The starting design was a 74-residue minibinder that laid its second and third helices across strands and neighbouring loops of its target, the bacterial tRNA methyltransferase TrmO. The structures and outcomes described here were all predicted by computer, and no binding was measured.

Target sequence: MTNINFNPIGYIKSPFEKIEEIPPQSIYANDKKAIIEINQEYVDGLKGLDKLSHIIVLFYFNKSKDYSLITHTPWSKEKKGVFSTRSPRRPNAIGLSIVKLLKVTGNKVIIQGVDMLHGTPILDIKPYSKKLNP

Starting binder: QLPPRSSFEKELFDFDKWLAEEWAKPRGPNRAPVFDRIFELLDNNDENFDEVFDAFMEFLDRIDGGDFAALRAQ

Predicted complex (target, then binder):
């Protein structure tokens, strides 16, 4: 059995304490801002990030305890496999958000378009690429 | 033309007053309104960004470190 362990690179300071406070995803125009605080040992990894307009944030749904491999969507009676959904109730509760990068200062990354609860562990940051099919 | 320093000091005074009123509430300040007011202040005061942002981060750390429920109980 191979163990896979992640060490968060930081945590988010978010305006949201509870899931119901997070705006619906349907608008794409979420204007809420948050601050990712990067652990000091990883700060050098932020070099060059400030040149980007958008970033991909990989995080852990640390408050999701269970998972279901089969689920329903609100819009369909047909059951779907969890990997065809964005449900946090998945075997490895990894979340992905594309957010606007506002500023990088020291170990702080200020972002807009936040859909994460306060205290959510951040696993990784990647540049967002618009080129999917050249 | 830069805004007068009294304008920035007034905004900080107004924020401190507003925060004290929020702190007096049974649940204390909610994060969302605090974030909104701080980012509004940052947007209005680019030349003072570092000072305001550092104070904001210290404030958030105090709330996180002290647990809001524990602070309210005092």
């Amino acid at each position: 059995m191979t163990n896979i362990n992640f060490n968060p690179i930081g945590y988010i300071k978010s305006p949201f304490e509870k899931i119901e406070e997070i705006p619906p995803q349907s608008i794409y125009a979420n204007d809420k801002k948050a601050i990712i605080e990067i652990n000091q040992e990883y700060v050098d990894g932020l070099k060059g990030l400030d040149k980007l307009s958008h970033i991909i944030v990989l995080f852990y749904f640390n408050k999701s305890k269970d998972y279901s491999l089969i689920t329903h969507t609100p819009w369909s009676k047909e059951k779907k496999g969890v990997f065809s959904t964005r449900s946090p109730r998945r075997p490895n509760a990894i979340g992905l958000s594309i957010v606007k990068l506002l500023k990088v200062t020291g170990n702080k990354v200020i972002i807009q378009g936040v859909d994460m609860l306060h205290g959510t562990p951040i696993l990784d940051i990647k540049p967002y690429s618009k080129k999917l099919n050249p | 033309q830069l805004p007068p320093r009294s304008s920035f000091e007034k905004e900080l005074f107004d924020f401190d007053k507003w925060l004290a009123e929020e702190w007096a509430k049974p649940r204390g300040p909610n994060r969302a309104p605090v974030f909104d007011r701080i980012f509004e202040l940052l947007d209005n005061n680019d030349e003072n960004f570092d000072e305001v942002f550092d104070a904001f981060m210290e404030f958030l750390d105090r709330i996180d470190g002290g647990d809001f429920a524990a602070l309210r109980a005092q």

On helix 2, binder Arg31 paired with target Glu17, Phe35 rested on the target's Lys13 to Pro15 stretch, and Phe39 lay against target Lys33, Ile35 and Ile110. Helix 3 added more nonpolar side chains and two aspartates paired with target Lys13. Every swap below was made in the binder and judged against the current lead, the best design up to that point.

The first candidate changed isoleucine 38 to phenylalanine, phenylalanine 49 to valine and phenylalanine 53 to valine. Ile38 had made no steady target contact, Phe49 had touched target Lys103, and Phe53 had covered target Ile35, Thr105, Lys108 and Ile110. Predicted affinity was higher, and all three swaps were carried forward. Phe38 now reached target Ile35, Val49 met Lys103 and Thr105, and Val53 kept Thr105 and Lys108. The smaller valines may have let helix 3 settle closer, since binder Asp50 gained a hydrogen bond to target Thr105, but no swap could be credited alone.

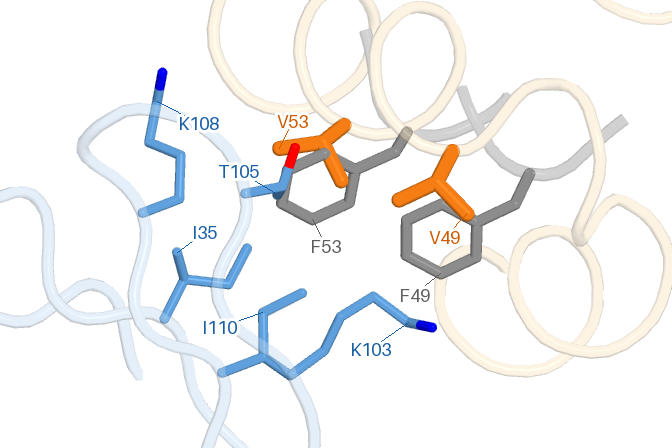
Phenylalanines 49 and 53 to valine, with old side chains gray, new ones orange, and target residues including Ile35, Lys103 and Thr105 blue. Only one of the repeated predictions is pictured each time, with dashes for its possible hydrogen bonds; the text counts only contacts that most of the models share.

Next came phenylalanine 38 to leucine, valine 49 to isoleucine and aspartate 64 to glutamate. Phe38 and Val49 had held their newly gained contacts, while Asp64 had linked target Lys13 and His118. Predicted affinity was much lower. Leu38 only grazed target Ile35, and Ile49 lost Thr105. Glu64 kept its salt bridge and hydrogen bond but no longer packed against target His118. Even conservative swaps seemed to loosen the fit.

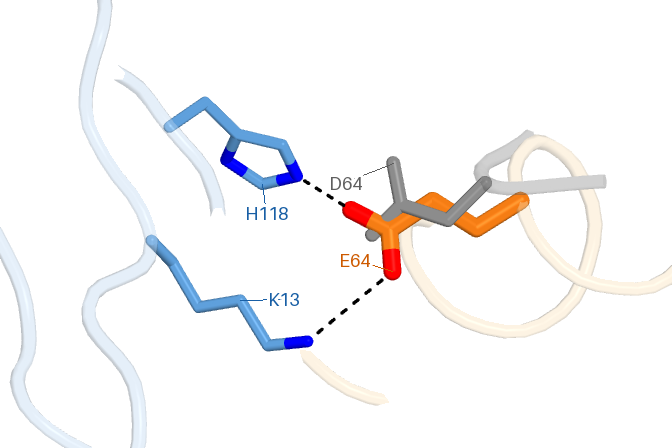
Aspartate 64 to glutamate, beside target Lys13 and His118.

Another candidate took valine 49 to lysine and aspartate 64 to lysine, replacing side chains that had touched target Lys103 and Thr105, and Lys13 and His118, respectively. Predicted affinity fell far below the current lead's. Lys49 kept only target Lys103, while Lys64 lost His118 and put a positive charge beside Lys13. Repulsion between lysines was a likely contributor.

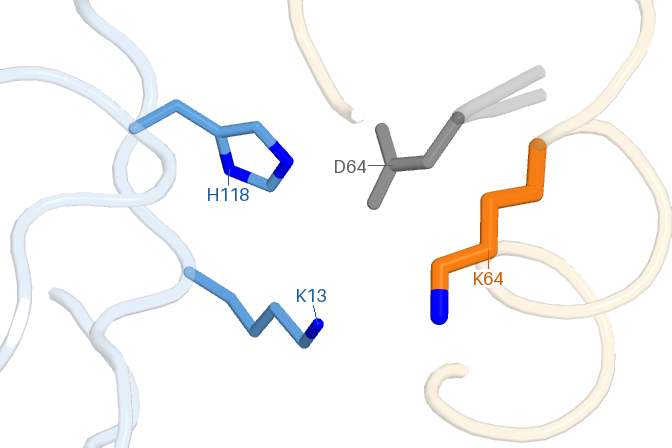
Aspartate 64 to lysine, with target Lys13 and His118.

Phenylalanine 35 to methionine was paired with aspartate 67 to glycine. Phe35 had lain on target Lys13, Ser14 and Pro15, and Asp67 had no lasting contact. The result was a much lower predicted affinity. Met35 reached the same three residues, but binder Phe56 lost target Ile35. A flexible chain may have fitted less snugly than a flat ring, or glycine may have loosened its loop.

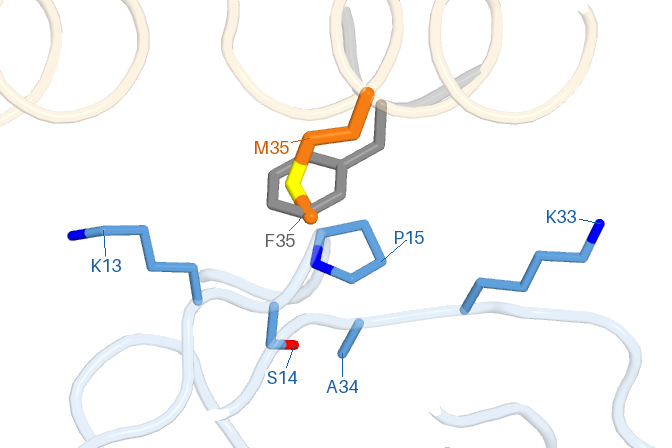
Phenylalanine 35 to methionine, near target Lys13, Ser14 and Pro15.

Phenylalanine 39 to isoleucine, phenylalanine 56 to leucine and arginine 72 to lysine were tried together. Phe39 had covered target Lys33, Ala34 and Ile110, Phe56 had touched Ile35, and Arg72 had not engaged the target. Predicted affinity dropped sharply, and the binder could not be placed reliably. Losing two rings at once plausibly removed too much nonpolar surface.

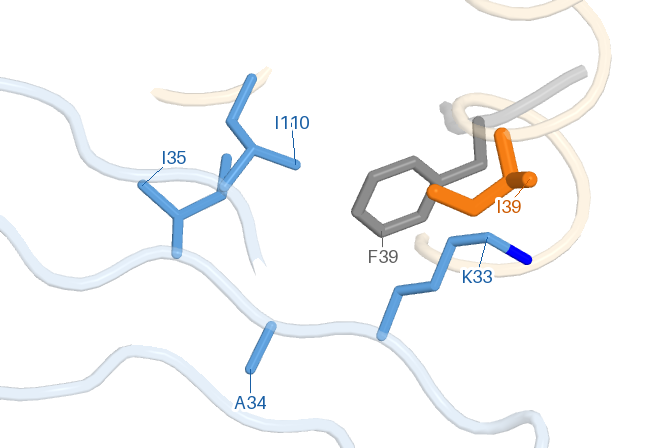
Phenylalanine 39 to isoleucine, with target Lys33, Ala34, Ile35 and Ile110.

The following candidate combined phenylalanine 39 to leucine with phenylalanine 68 to arginine. Only Phe39 had touched the target, at Lys33, Ala34 and Ile110. Predicted affinity was far lower. Leu39 retained just target Lys33, suggesting that it was too small to span the patch, although Arg68 might also have disturbed the binder's own packing.

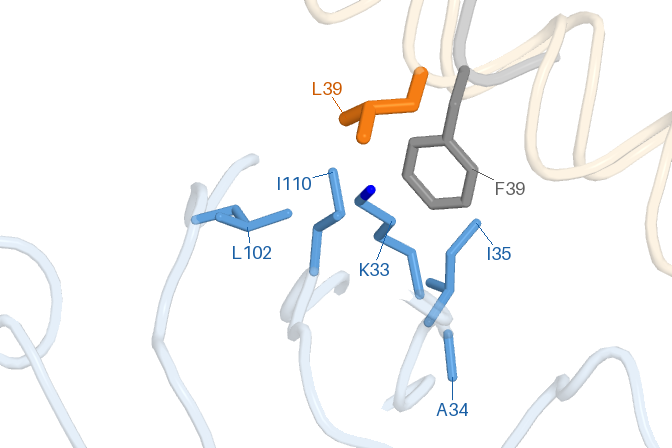
Phenylalanine 39 to leucine, among target Lys33, Ala34, Ile35 and Ile110.

Serine 6 to glycine accompanied aspartate 61 to asparagine. Ser6 had been off the interface, while Asp61 had paired with target Lys13 but sat near the like charge of Glu37. Predicted affinity was lower. Asn61 hydrogen-bonded to target Lys13, so it perhaps gave up a salt bridge for too little in return. The glycine's share was unknown.

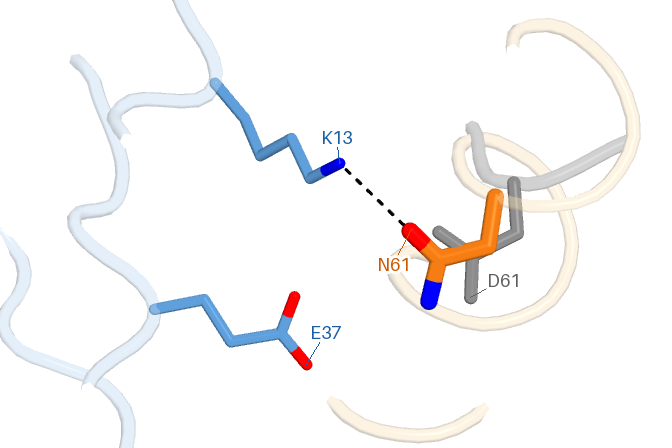
Aspartate 61 to asparagine, near target Lys13 and Glu37.

Aspartate 50 to proline was then joined with aspartate 61 to histidine. Asp50 had hydrogen-bonded to target Thr105, and Asp61 had sat between Lys13 and Glu37. This candidate had a higher predicted affinity and became the current lead, keeping both swaps. Pro50 only brushed target Thr105, His61 hydrogen-bonded to Glu37, and binder Leu42 gained packing on target Lys103. Unlike asparagine, histidine turned the unfavorable acidic neighbour into a partner, which may have repaid the lost salt bridge. Proline could also have steadied the start of helix 3.

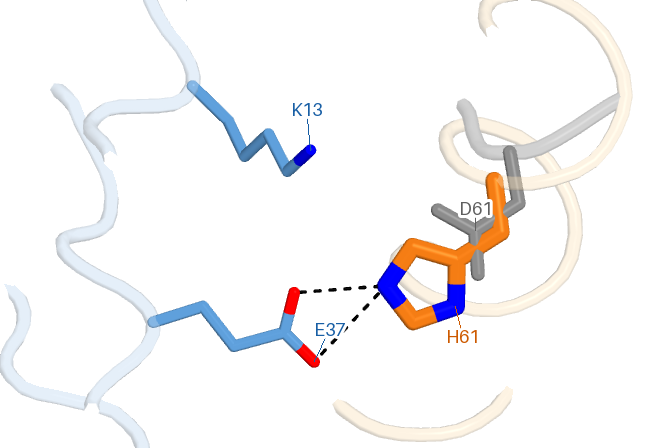
Aspartate 61 to histidine, near target Lys13 and Glu37.

Glutamate 11 to aspartate and glycine 66 to leucine altered two residues without steady target contacts. Predicted affinity came out lower. Neither new side chain reached the target, so the contacts offered no explanation.

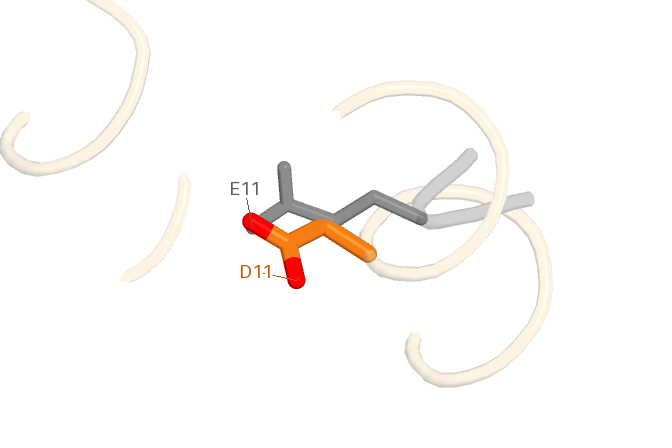
Glutamate 11 to aspartate, with no target residue close enough to draw.

Isoleucine 63 to methionine was tried with glycine 66 to leucine, again at positions off the interface. Predicted affinity was much lower. Both stayed clear of the target. Glycine permits backbone angles that leucine disfavors, so strain in the binder was one possibility.

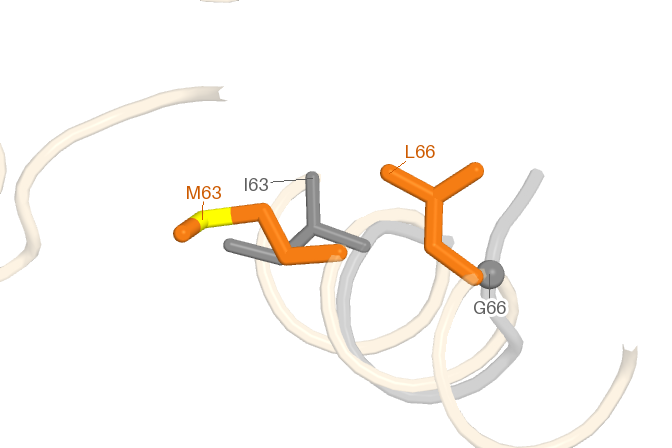
Isoleucine 63 to methionine and glycine 66 to leucine, with no target residue nearby.

Glutamate 11 to aspartate returned alongside leucine 42 to alanine. Of the two, only Leu42 had touched the target, at Lys103. A large fall in predicted affinity followed. Ala42 made no steady contact, and binder Phe39 and Val49 lost target Ala34 and Thr105, respectively. Leucine had probably supported the surrounding packing.

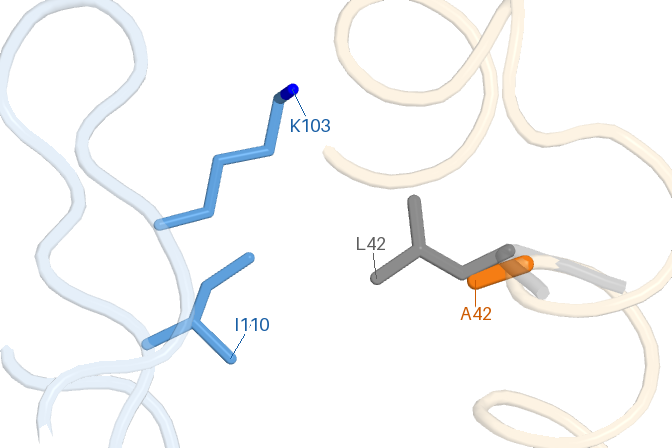
Leucine 42 to alanine, with target Lys103 and Ile110.

Leucine 19 to glutamine, glutamate 40 to aspartate and phenylalanine 59 to tyrosine all replaced residues with no lasting target contact. Predicted affinity was far lower, with no change in contacts to account for it. Added polar groups may have unsettled the binder's core.

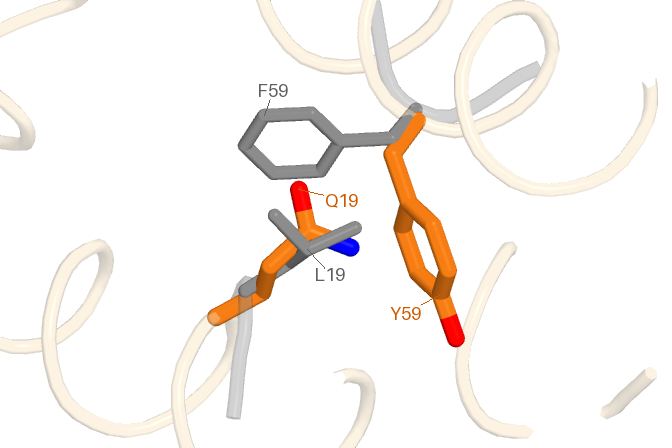
Leucine 19 to glutamine and phenylalanine 59 to tyrosine, with no target residue in range.

Serine 7 to glutamate, alanine 32 to proline and asparagine 44 to lysine formed the next candidate. Only Ala32 had reached the target, grazing Pro15. Predicted affinity went down. None of the new residues held a contact, and binder Arg31 stopped packing on target Pro15 and His118, perhaps because the adjacent proline reshaped the backbone.

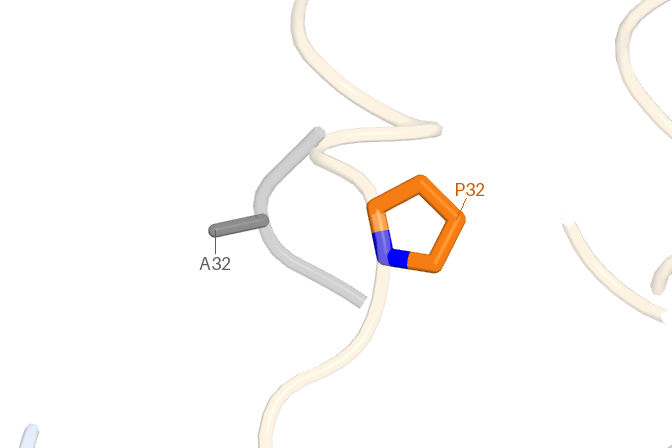
Alanine 32 to proline, with the old binder laid onto the new pose and no target residue nearby.

Arginine 31 to isoleucine came with phenylalanine 35 to methionine. Arg31 had paired with target Glu17 and packed on Pro15 and His118, while Phe35 had covered Lys13 to Pro15. Predicted affinity was much lower, and the binder shifted position. Ile31 touched target Glu17 and His118, with a backbone hydrogen bond to Glu17 but no salt bridge, and Met35 lost Lys13. This end of helix 2 had probably relied on the charge, the ring or both.

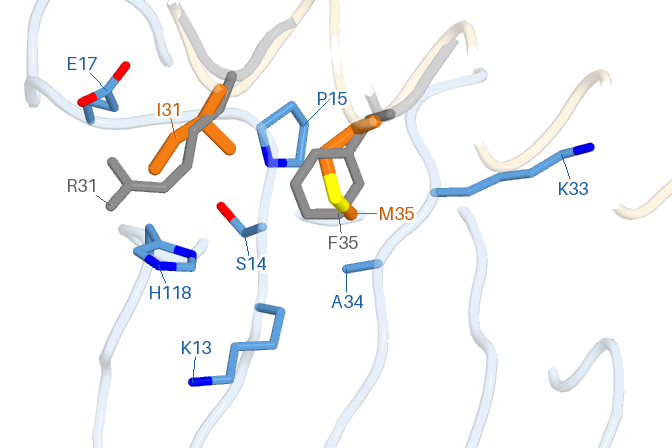
Arginine 31 to isoleucine and phenylalanine 35 to methionine, near target Lys13, Pro15, Glu17 and His118.

Phenylalanine 35 to tyrosine, phenylalanine 39 to isoleucine and aspartate 64 to glutamate followed. The old residues had held, in turn, target Lys13 to Pro15; Lys33, Ala34 and Ile110; and Lys13 and His118. Predicted affinity ended far lower. Tyr35 added hydrogen bonds to the target backbone at Lys13 and Ser14, and Glu64 kept its partners, but Ile39 held only Lys33. As with leucine, lost coverage at position 39 was a plausible cause.

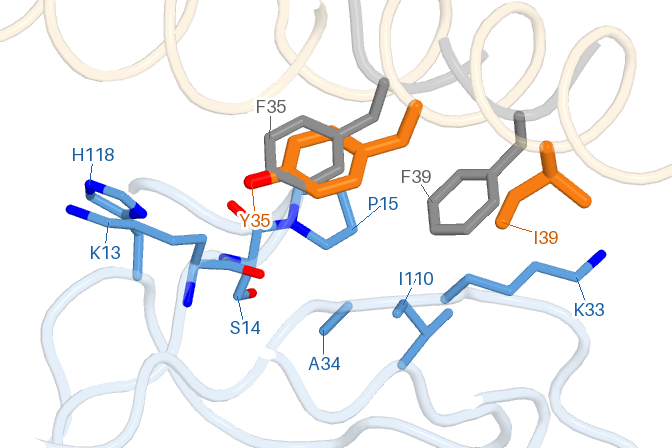
Phenylalanine 35 to tyrosine and phenylalanine 39 to isoleucine, with target Lys13, Ser14, Lys33 and Ile110.

Phenylalanine 39 to glutamine and leucine 42 to glutamine replaced the residues lying on target Lys33, Ala34 and Ile110, and on Lys103. Predicted affinity fell steeply, and no trustworthy binding position emerged. Polar amides were probably poor partners for isoleucine and the hydrocarbon stems of lysines.

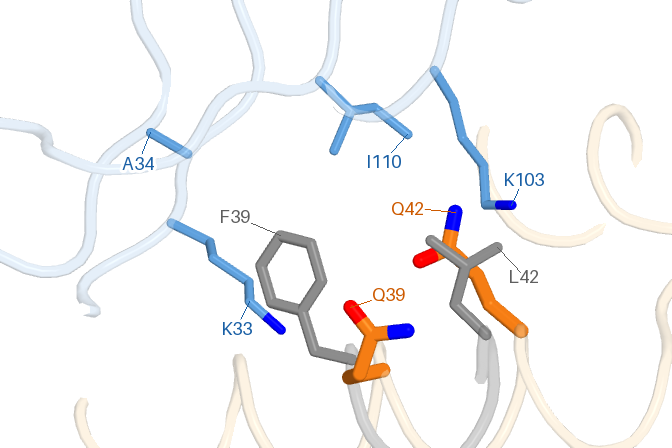
Phenylalanine 39 and leucine 42 to glutamine, laid onto the earlier pose beside target Lys33, Lys103 and Ile110.

Glutamate 11 to aspartate, isoleucine 63 to methionine and glycine 65 to alanine changed three residues off the interface. Predicted affinity was again much lower. None gained a contact, but binder Phe39, Leu42 and Val49 lost target Ala34, Lys103 and Thr105, respectively, hinting at an indirect shift in the helices.

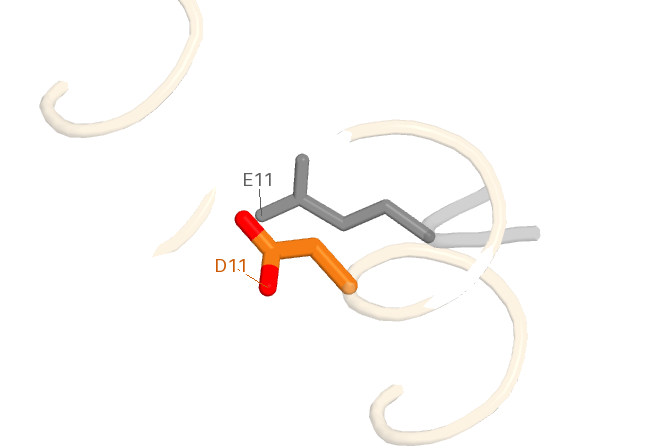
Glutamate 11 to aspartate, too far from the target for any of its residues to appear.

The best design overall was therefore the eighth candidate, carrying Phe38, Val49, Pro50, Val53 and His61. Its interface was modelled with confidence, and its predicted affinity was much higher than the starting design's.

Final binder: QLPPRSSFEKELFDFDKWLAEEWAKPRGPNRAPVFDRFFELLDNNDENVPEVVDAFMEFLHRIDGGDFAALRAQ

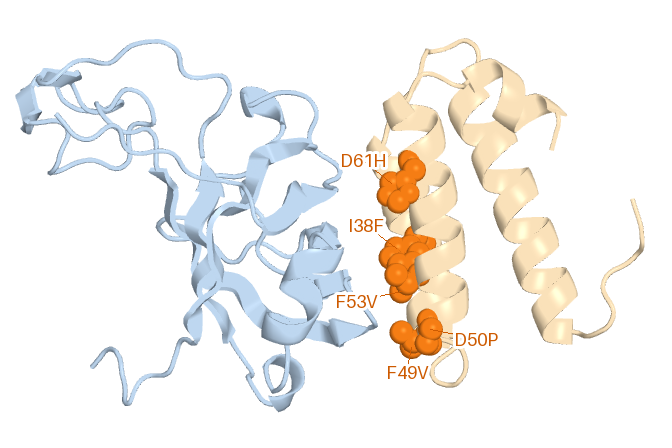
The final complex, with the target pale blue, the binder pale orange and the side chains that differ from the start as orange spheres.

The predictions favored a nonpolar centre: binder Phe35 on target Pro15, Phe38 and Phe56 on target Ile35, and Phe39 spanning target Lys33 to Ile110. Beside it, they favored binder Leu42 against target Lys103 and compact valines at 49 and 53 over target Thr105. Around the edge, they favored matched polar partners: binder Arg31 with target Glu17, binder His61 with target Glu37, and binder Asp64 with target Lys13 and His118.

They disfavored smaller or polar side chains at binder positions 39 and 42, a positive charge facing target Lys13, and the swaps tried in and around the binder's core, even away from the interface. Because every candidate combined several swaps, these preferences were inferred from groups of changes.